The target was a DUF465 domain-containing protein from Pseudomonadota.

Target sequence, possibly a single domain of the protein: MSLEKQSELRQQLLLLQDEHRAIECTIDEEQLNPLPDQLLMQRHKRRKLQIKEQIVNIENKLLPDIIA

Starting nanobody (VHH), numbered sequentially along the chain: QVQLQESGGGLVQAGGSLRLSCAASGSTSSIYLMGWYRQAPGKEREFVATISRGGRAVYADSVKGRFTISRDNAKNTVYLQMNSLKPEDTAVYYCAVLEGYDIFSPEGYGYWGQGTQVTVSS

Modelled complex:
Amino acid sequence: MSLEKQSELRQQLLLLQDEHRAIECTIDEEQLNPLPDQLLMQRHKRRKLQIKEQIVNIENKLLPDIIA
Amino acid sequence: QVQLQESGGGLVQAGGSLRLSCAASGSTSSIYLMGWYRQAPGKEREFVATISRGGRAVYADSVKGRFTISRDNAKNTVYLQMNSLKPEDTAVYYCAVLEGYDIFSPEGYGYWGQGTQVTVSS
């Protein structure tokens, strides 16, 4: 993988990690709502999972082959 | 459903500055990642910048240090401050909302604006 591609993946990883934290904060705030919007909450949780899956995928692409 | 409306484009001389705005309306409560792409005549749509709801930004190498993306979550609006403009920046600039996973692929963006023309004369 080229150095340019690695740099792009690292930038995307940082952005998605920040988005994941932002979604967590949004979920926590909505859980404190006495009348939470359950459809919106489900949407946030689904997006959080989608972003986490992409974070893991990018992390796997960036793992060095430490044996080679 | 989300609608995006860009504004702020125009004609400017090289070295000049412009500020683009993109207002989102409709079902905005689940908008997380927003960004800008551009398309010059005869070229494919090119990534410019993306910003998370938390404020972290990623830029294309060609615009780093010259462009700044920002957002106002209360207004559901994203901005692109473009400084030190070059003729190579001439393009239609599109605002977009990411619904997929890959910020560098146009197929991952579910909503696009109609675009605003930026022309940089030498």

All structures and binding outcomes described here came from computer prediction, and none was measured.

Predicted affinity for the first mutant, V58S with L98K, fell far below that of the starting design, which remained the parent. In CDR2, V58 had rested against the target's Q11 and L15, while L98 in CDR3 had only grazed the target's R47. The mutant could not be placed reliably on the target. Losing a nonpolar contact or bringing a positive charge near R47 might each have hurt, but the pair did not separate these effects.

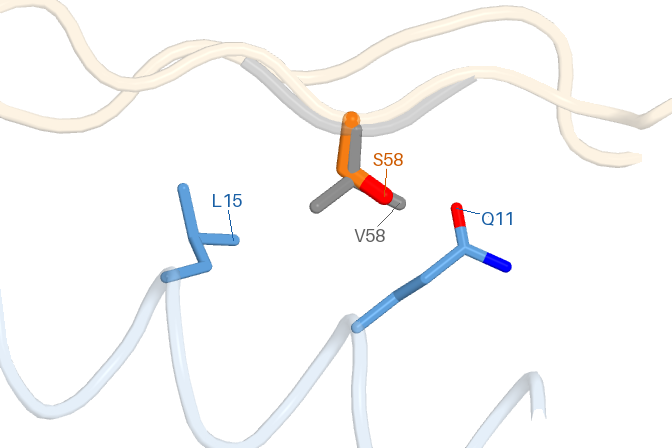
V58S, overlaid on the parent's pose near target Q11 and L15, with the old side chain in gray, the new one in orange and target residues in blue. These views use one predicted model apiece and draw its polar contacts as dashes; the description keeps to bonds found in a majority of the models.

Y32F in CDR1 was predicted to bind more weakly than the parent and was dropped. Y32 had lain against the target's E19, I23, H44 and R47 and hydrogen-bonded to H44. Without the hydroxyl, the pose shifted and the ring met L15, L16 and E19. The binder's R53 and R56 gained salt bridges to target E19 and D18, but its S29, L33 and T50 lost packing contacts. The H44 bond may have helped hold the original orientation.

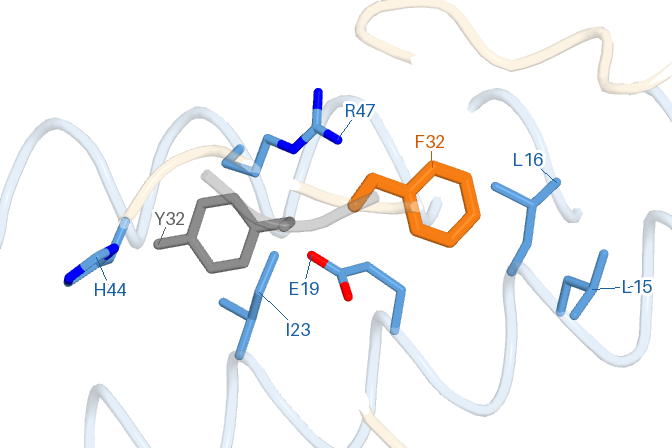
Y32F with target L15, L16, E19, I23, H44 and R47.

Relative to the parent, Y32F combined with G100T seemed to disfavor complex formation and was not kept. The model found no dependable pose. The pair removed the tyrosine hydroxyl and put a branched side chain on CDR3's G100, whose backbone had hydrogen-bonded to target R47. Since Y32F had already fared worse alone, the cost of G100T was unclear.

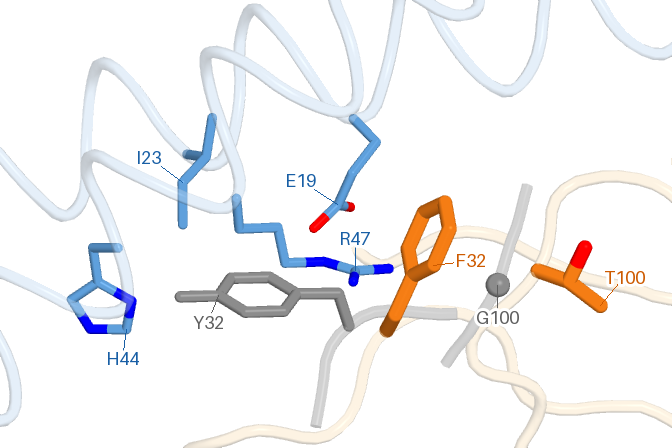
Y32F and G100T with target E19, I23, H44 and R47.

The next substitution was R53S in CDR2, and the predicted outcome was an improvement. R53 had bonded to the target's E19 only through its backbone, forming no salt bridge in the parent despite the opposite charges. S53 kept that bond and added one from its side chain. A short hydroxyl group was apparently better placed to meet the carboxylate than a long, flexible arginine. This mutant became the parent.

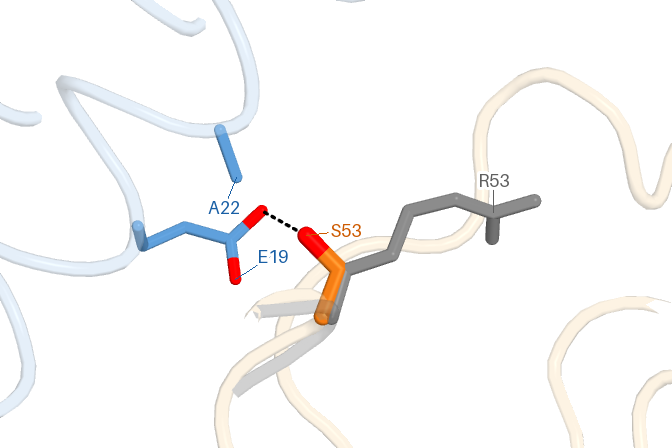
R53S with target E19 and A22.

When Y32F was introduced into this new parent, the model gave much looser binding, and the mutant was discarded. F32 merely brushed target E19, giving up the tyrosine's packing and its bond to H44. CDR3's contacts changed too: Y101 reached the target's L16, I58 and K61, while L98 and G100 lost their backbone bonds to R47. Again, removing one hydroxyl appeared to unsettle the wider interface.

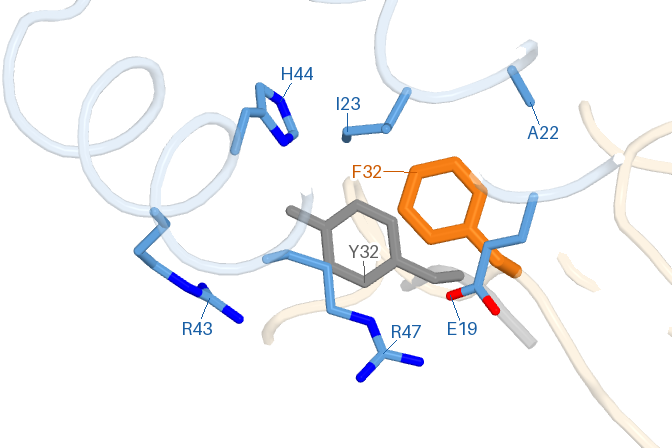
Y32F with target E19, A22, I23, R43, H44 and R47.

In silico, the affinity of the S52N and L98M mutant declined steeply, so the parent was retained. S52 in CDR2 had sat against target D18 and E19, hydrogen-bonding to D18, and the backbone of L98 had bonded to R47. No trustworthy pose emerged. Asparagine might have been too large for the serine's place, but methionine could equally have disturbed CDR3.

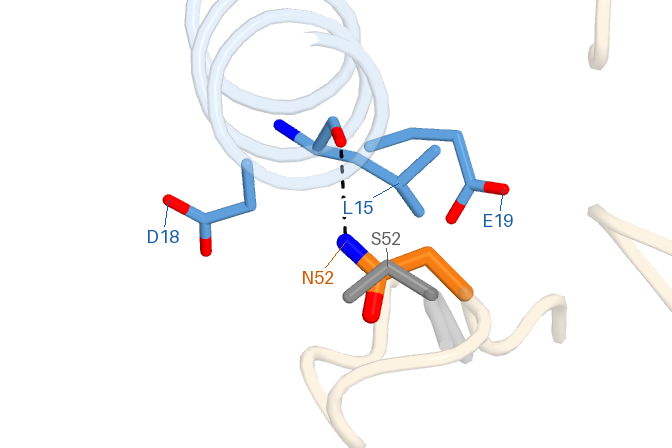
S52N with target L15, D18 and E19.

Predicted affinity went down with Y101P in CDR3, which was set aside. Proline touched the target's Q54 as tyrosine had, but the binder's nearby I103 lost its backbone hydrogen bond to target Q12. Proline restricts backbone geometry, and it probably bent the loop away from that partner.

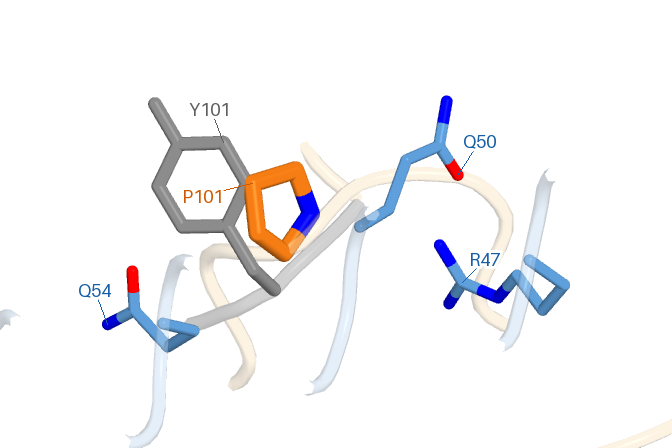
Y101P with target R47, Q50 and Q54.

The CDR1 mutant carrying S30T and L33I was predicted to bind more tightly and became the parent. S30 had skimmed target L40, R43 and H44, and T30 made no consistent contact. I33 covered target L15 and E19 just as leucine had. The larger change was among their neighbors: the binder's I31 settled against target I23, T26 and H44, while S29 left L40 and Y32 left E19 and I23. The β-branched residues may have reshaped the loop to present I31, though neither could be credited alone.

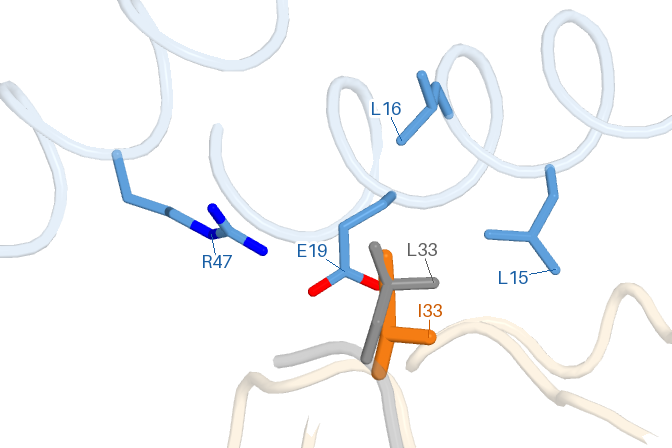
L33I with target L15, L16, E19 and R47.

Relative to that parent, Y101T appeared to favor complex formation in the model and was carried forward. Tyrosine had leaned on the target's Q54, whereas threonine nestled against Q50, I51 and Q54. Its compact side chain, part nonpolar and part polar, seemed to suit an isoleucine flanked by glutamines, without the backbone restriction of proline.

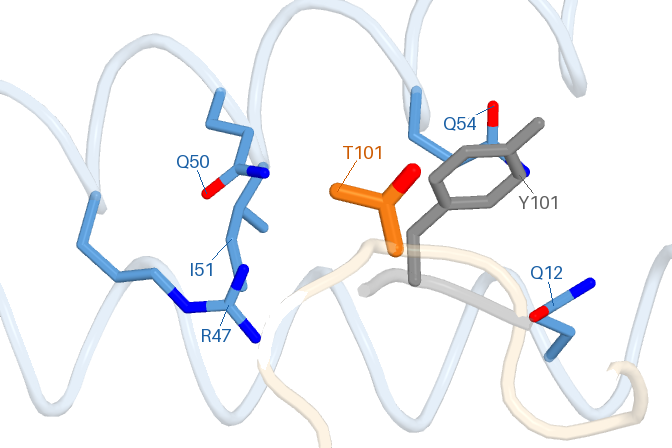
Y101T with target Q12, R47, Q50, I51 and Q54.

I33N brought a decline in predicted binding and was not adopted. Asparagine kept only faint contact with target L15 and E19. The binder's I31 came off target I23 and T26, and T50 came off L15, while S29 and Y32 recovered their earlier packing. A polar amide was probably a poor cover for L15, which both leucine and isoleucine had been able to meet.

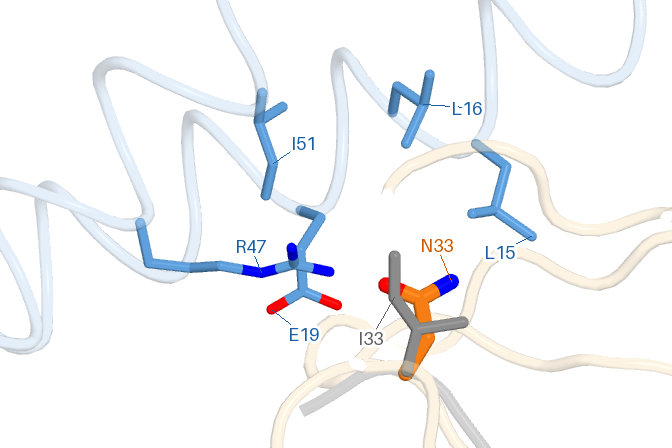
I33N with target L15, L16, E19, R47 and I51.

With G54K introduced into CDR2, the prediction was looser binding, and the parent stood. Glycine had made a backbone hydrogen bond to target D18. Lysine lay against D18 and A22 without that bond and brought its positive charge close to the target's R21. The lost bond and the repulsion likely outweighed a new salt bridge between binder R56 and D18.

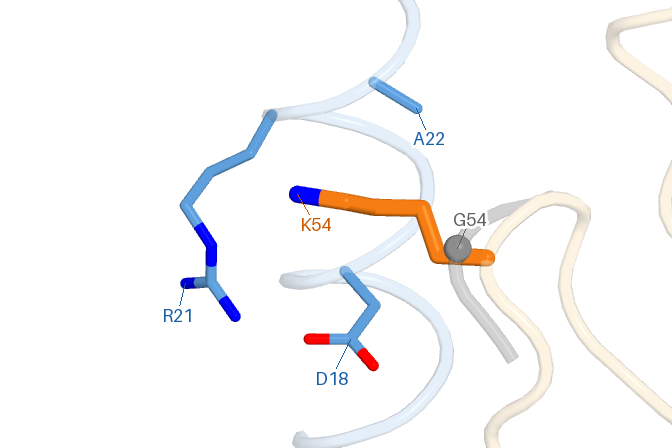
G54K with target D18, R21 and A22.

In silico, the affinity of R56Y was about on par with the parent's, and the substitution was not taken up. Both side chains stretched over the target's L14, L15 and D18. This CDR2 position therefore seemed to contribute mainly through packing, which an aromatic ring could supply as well as arginine's long chain.

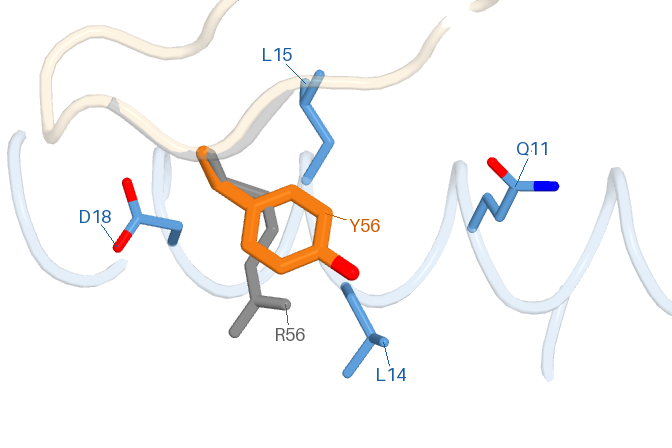
R56Y with target Q11, L14, L15 and D18.

Predicted affinity stayed roughly the same with D102N in CDR3, so aspartate was retained. Either residue made only glancing contact with the target's Q12 and Q54. With so little engagement, and with uncharged partners, removing the negative charge had little apparent consequence.

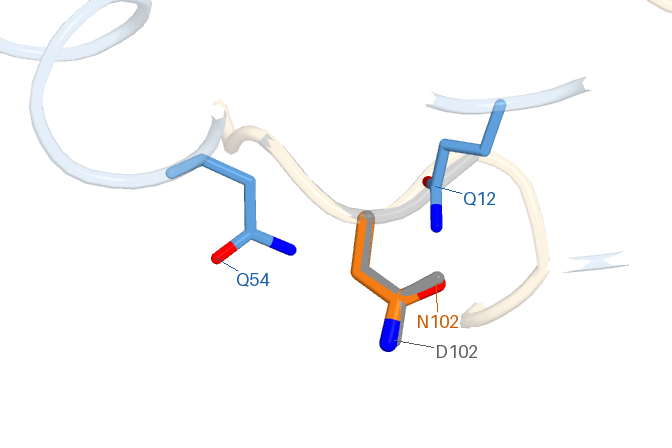
D102N with target Q12 and Q54.

Against the parent, L98Y was modelled as a far weaker binder and was rejected. Tyrosine contacted target Q54 and hydrogen-bonded to it, but the position's backbone bond to R47 disappeared. So did the backbone bonds from binder E99 to R47 and Q50, and from G100 to R47. Accommodating the ring probably displaced this stretch of CDR3, at a cost the new bond could not repay.

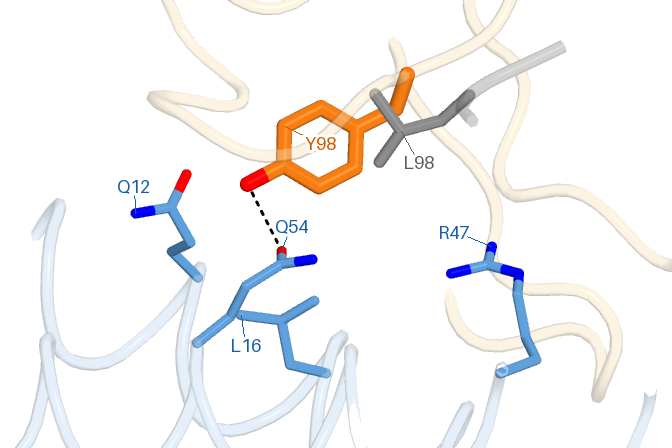
L98Y with target Q12, L16, R47 and Q54.

G100P seemed to disfavor the predicted complex strongly and went no further. Proline pressed against target R47 and I51 but lacked glycine's backbone bond to R47. The binder's E99 also lost its bonds to R47 and Q50, and T50 lost contact with L15. Glycine can adopt backbone angles closed to other residues, and the loop may have needed that freedom here.

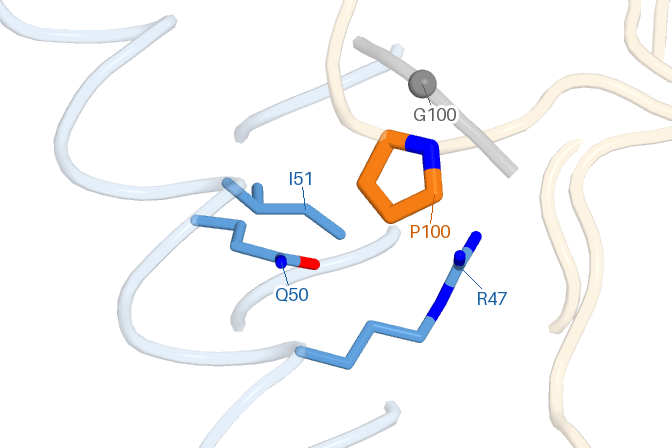
G100P with target R47, Q50 and I51.

Two substitutions came together next, I51G in CDR2 and L98F in CDR3, and predicted binding declined, leaving the parent in place. Binder position 51 hardly met target L15 before or after. F98 only skirted target Q12, L16, R47 and Q54, and the backbone bonds of binder residues 98 to 100 with R47 and Q50 were lost. Backbone bonds formed instead from G100 to target Q54 and from T101 to Q12. The resemblance to L98Y suggested that the ring was responsible, although I51G might also have loosened the nanobody's fold.

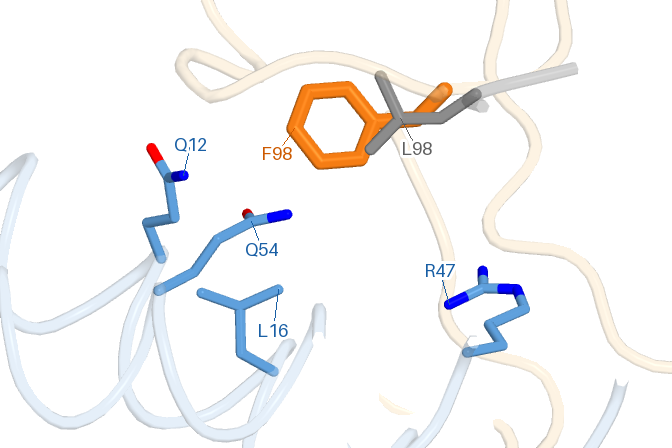
L98F with target Q12, L16, R47 and Q54.

When S53T and D102N were introduced together, predicted binding held about steady, and neither was kept. T53 preserved serine's backbone and side-chain bonds to target E19 and added contact with A22, while N102 remained at the fringe of Q12 and Q54. The retained hydroxyl seemed to matter more than the added methyl group.

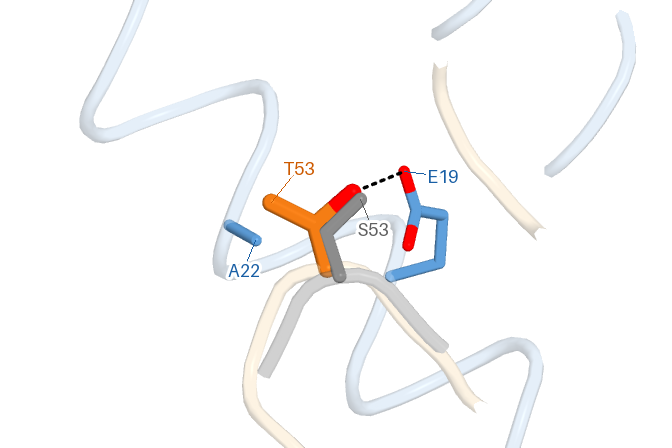
S53T with target E19 and A22.

The best design overall was thus the last parent, carrying S30T, L33I, R53S and Y101T. It was predicted to bind far better than the starting nanobody, with a confidently modelled interface.

Final sequence: QVQLQESGGGLVQAGGSLRLSCAASGSTSTIYIMGWYRQAPGKEREFVATISSGGRAVYADSVKGRFTISRDNAKNTVYLQMNSLKPEDTAVYYCAVLEGTDIFSPEGYGYWGQGTQVTVSS

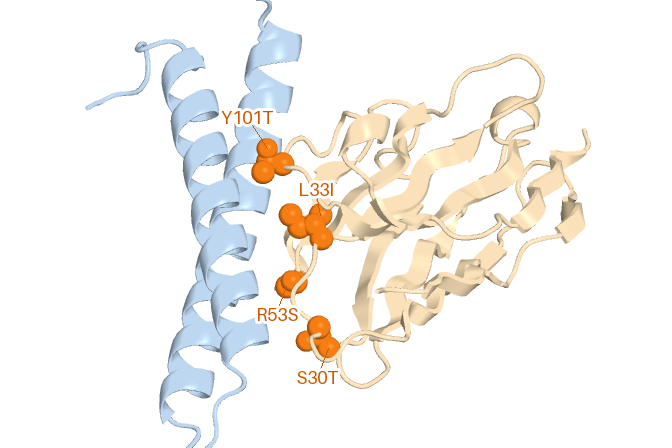
The whole final complex, with the target in pale blue, the binder in pale orange and the side chains that differ from the start as orange spheres.

Taken together, the predictions favored nonpolar cover for the target's helical surface around L15, which was met by the binder's I33, T50, V58 and I103, with F104 nearby against target E8 and Q12. Binder position 33 did best with an aliphatic side chain, while position 56 accepted arginine or tyrosine. In CDR1, they favored a loop that laid I31 against target A22, I23 and T26. Phenylalanine at binder position 32 fared worse each time it was tried, although Y32 was no longer a main contact in the final design.

At the target's acidic D18 and E19, the predictions favored small hydrogen-bonding residues: serine at binder position 52, serine or threonine at 53, and glycine at 54. Long, positively charged side chains did worse at 53 and 54, and new salt bridges did not rescue the mutants that gained them.

In CDR3, the predictions favored preserving the backbone bonds from L98, E99 and G100 to the target's R47 and Q50, and from I103 to Q12. A compact threonine suited position 101, against target Q50, I51 and Q54, and position 102 tolerated aspartate or asparagine. The substitutions to avoid were aromatic rings at 98 and proline at 100 or 101, all of which cost the loop backbone hydrogen bonds to the target.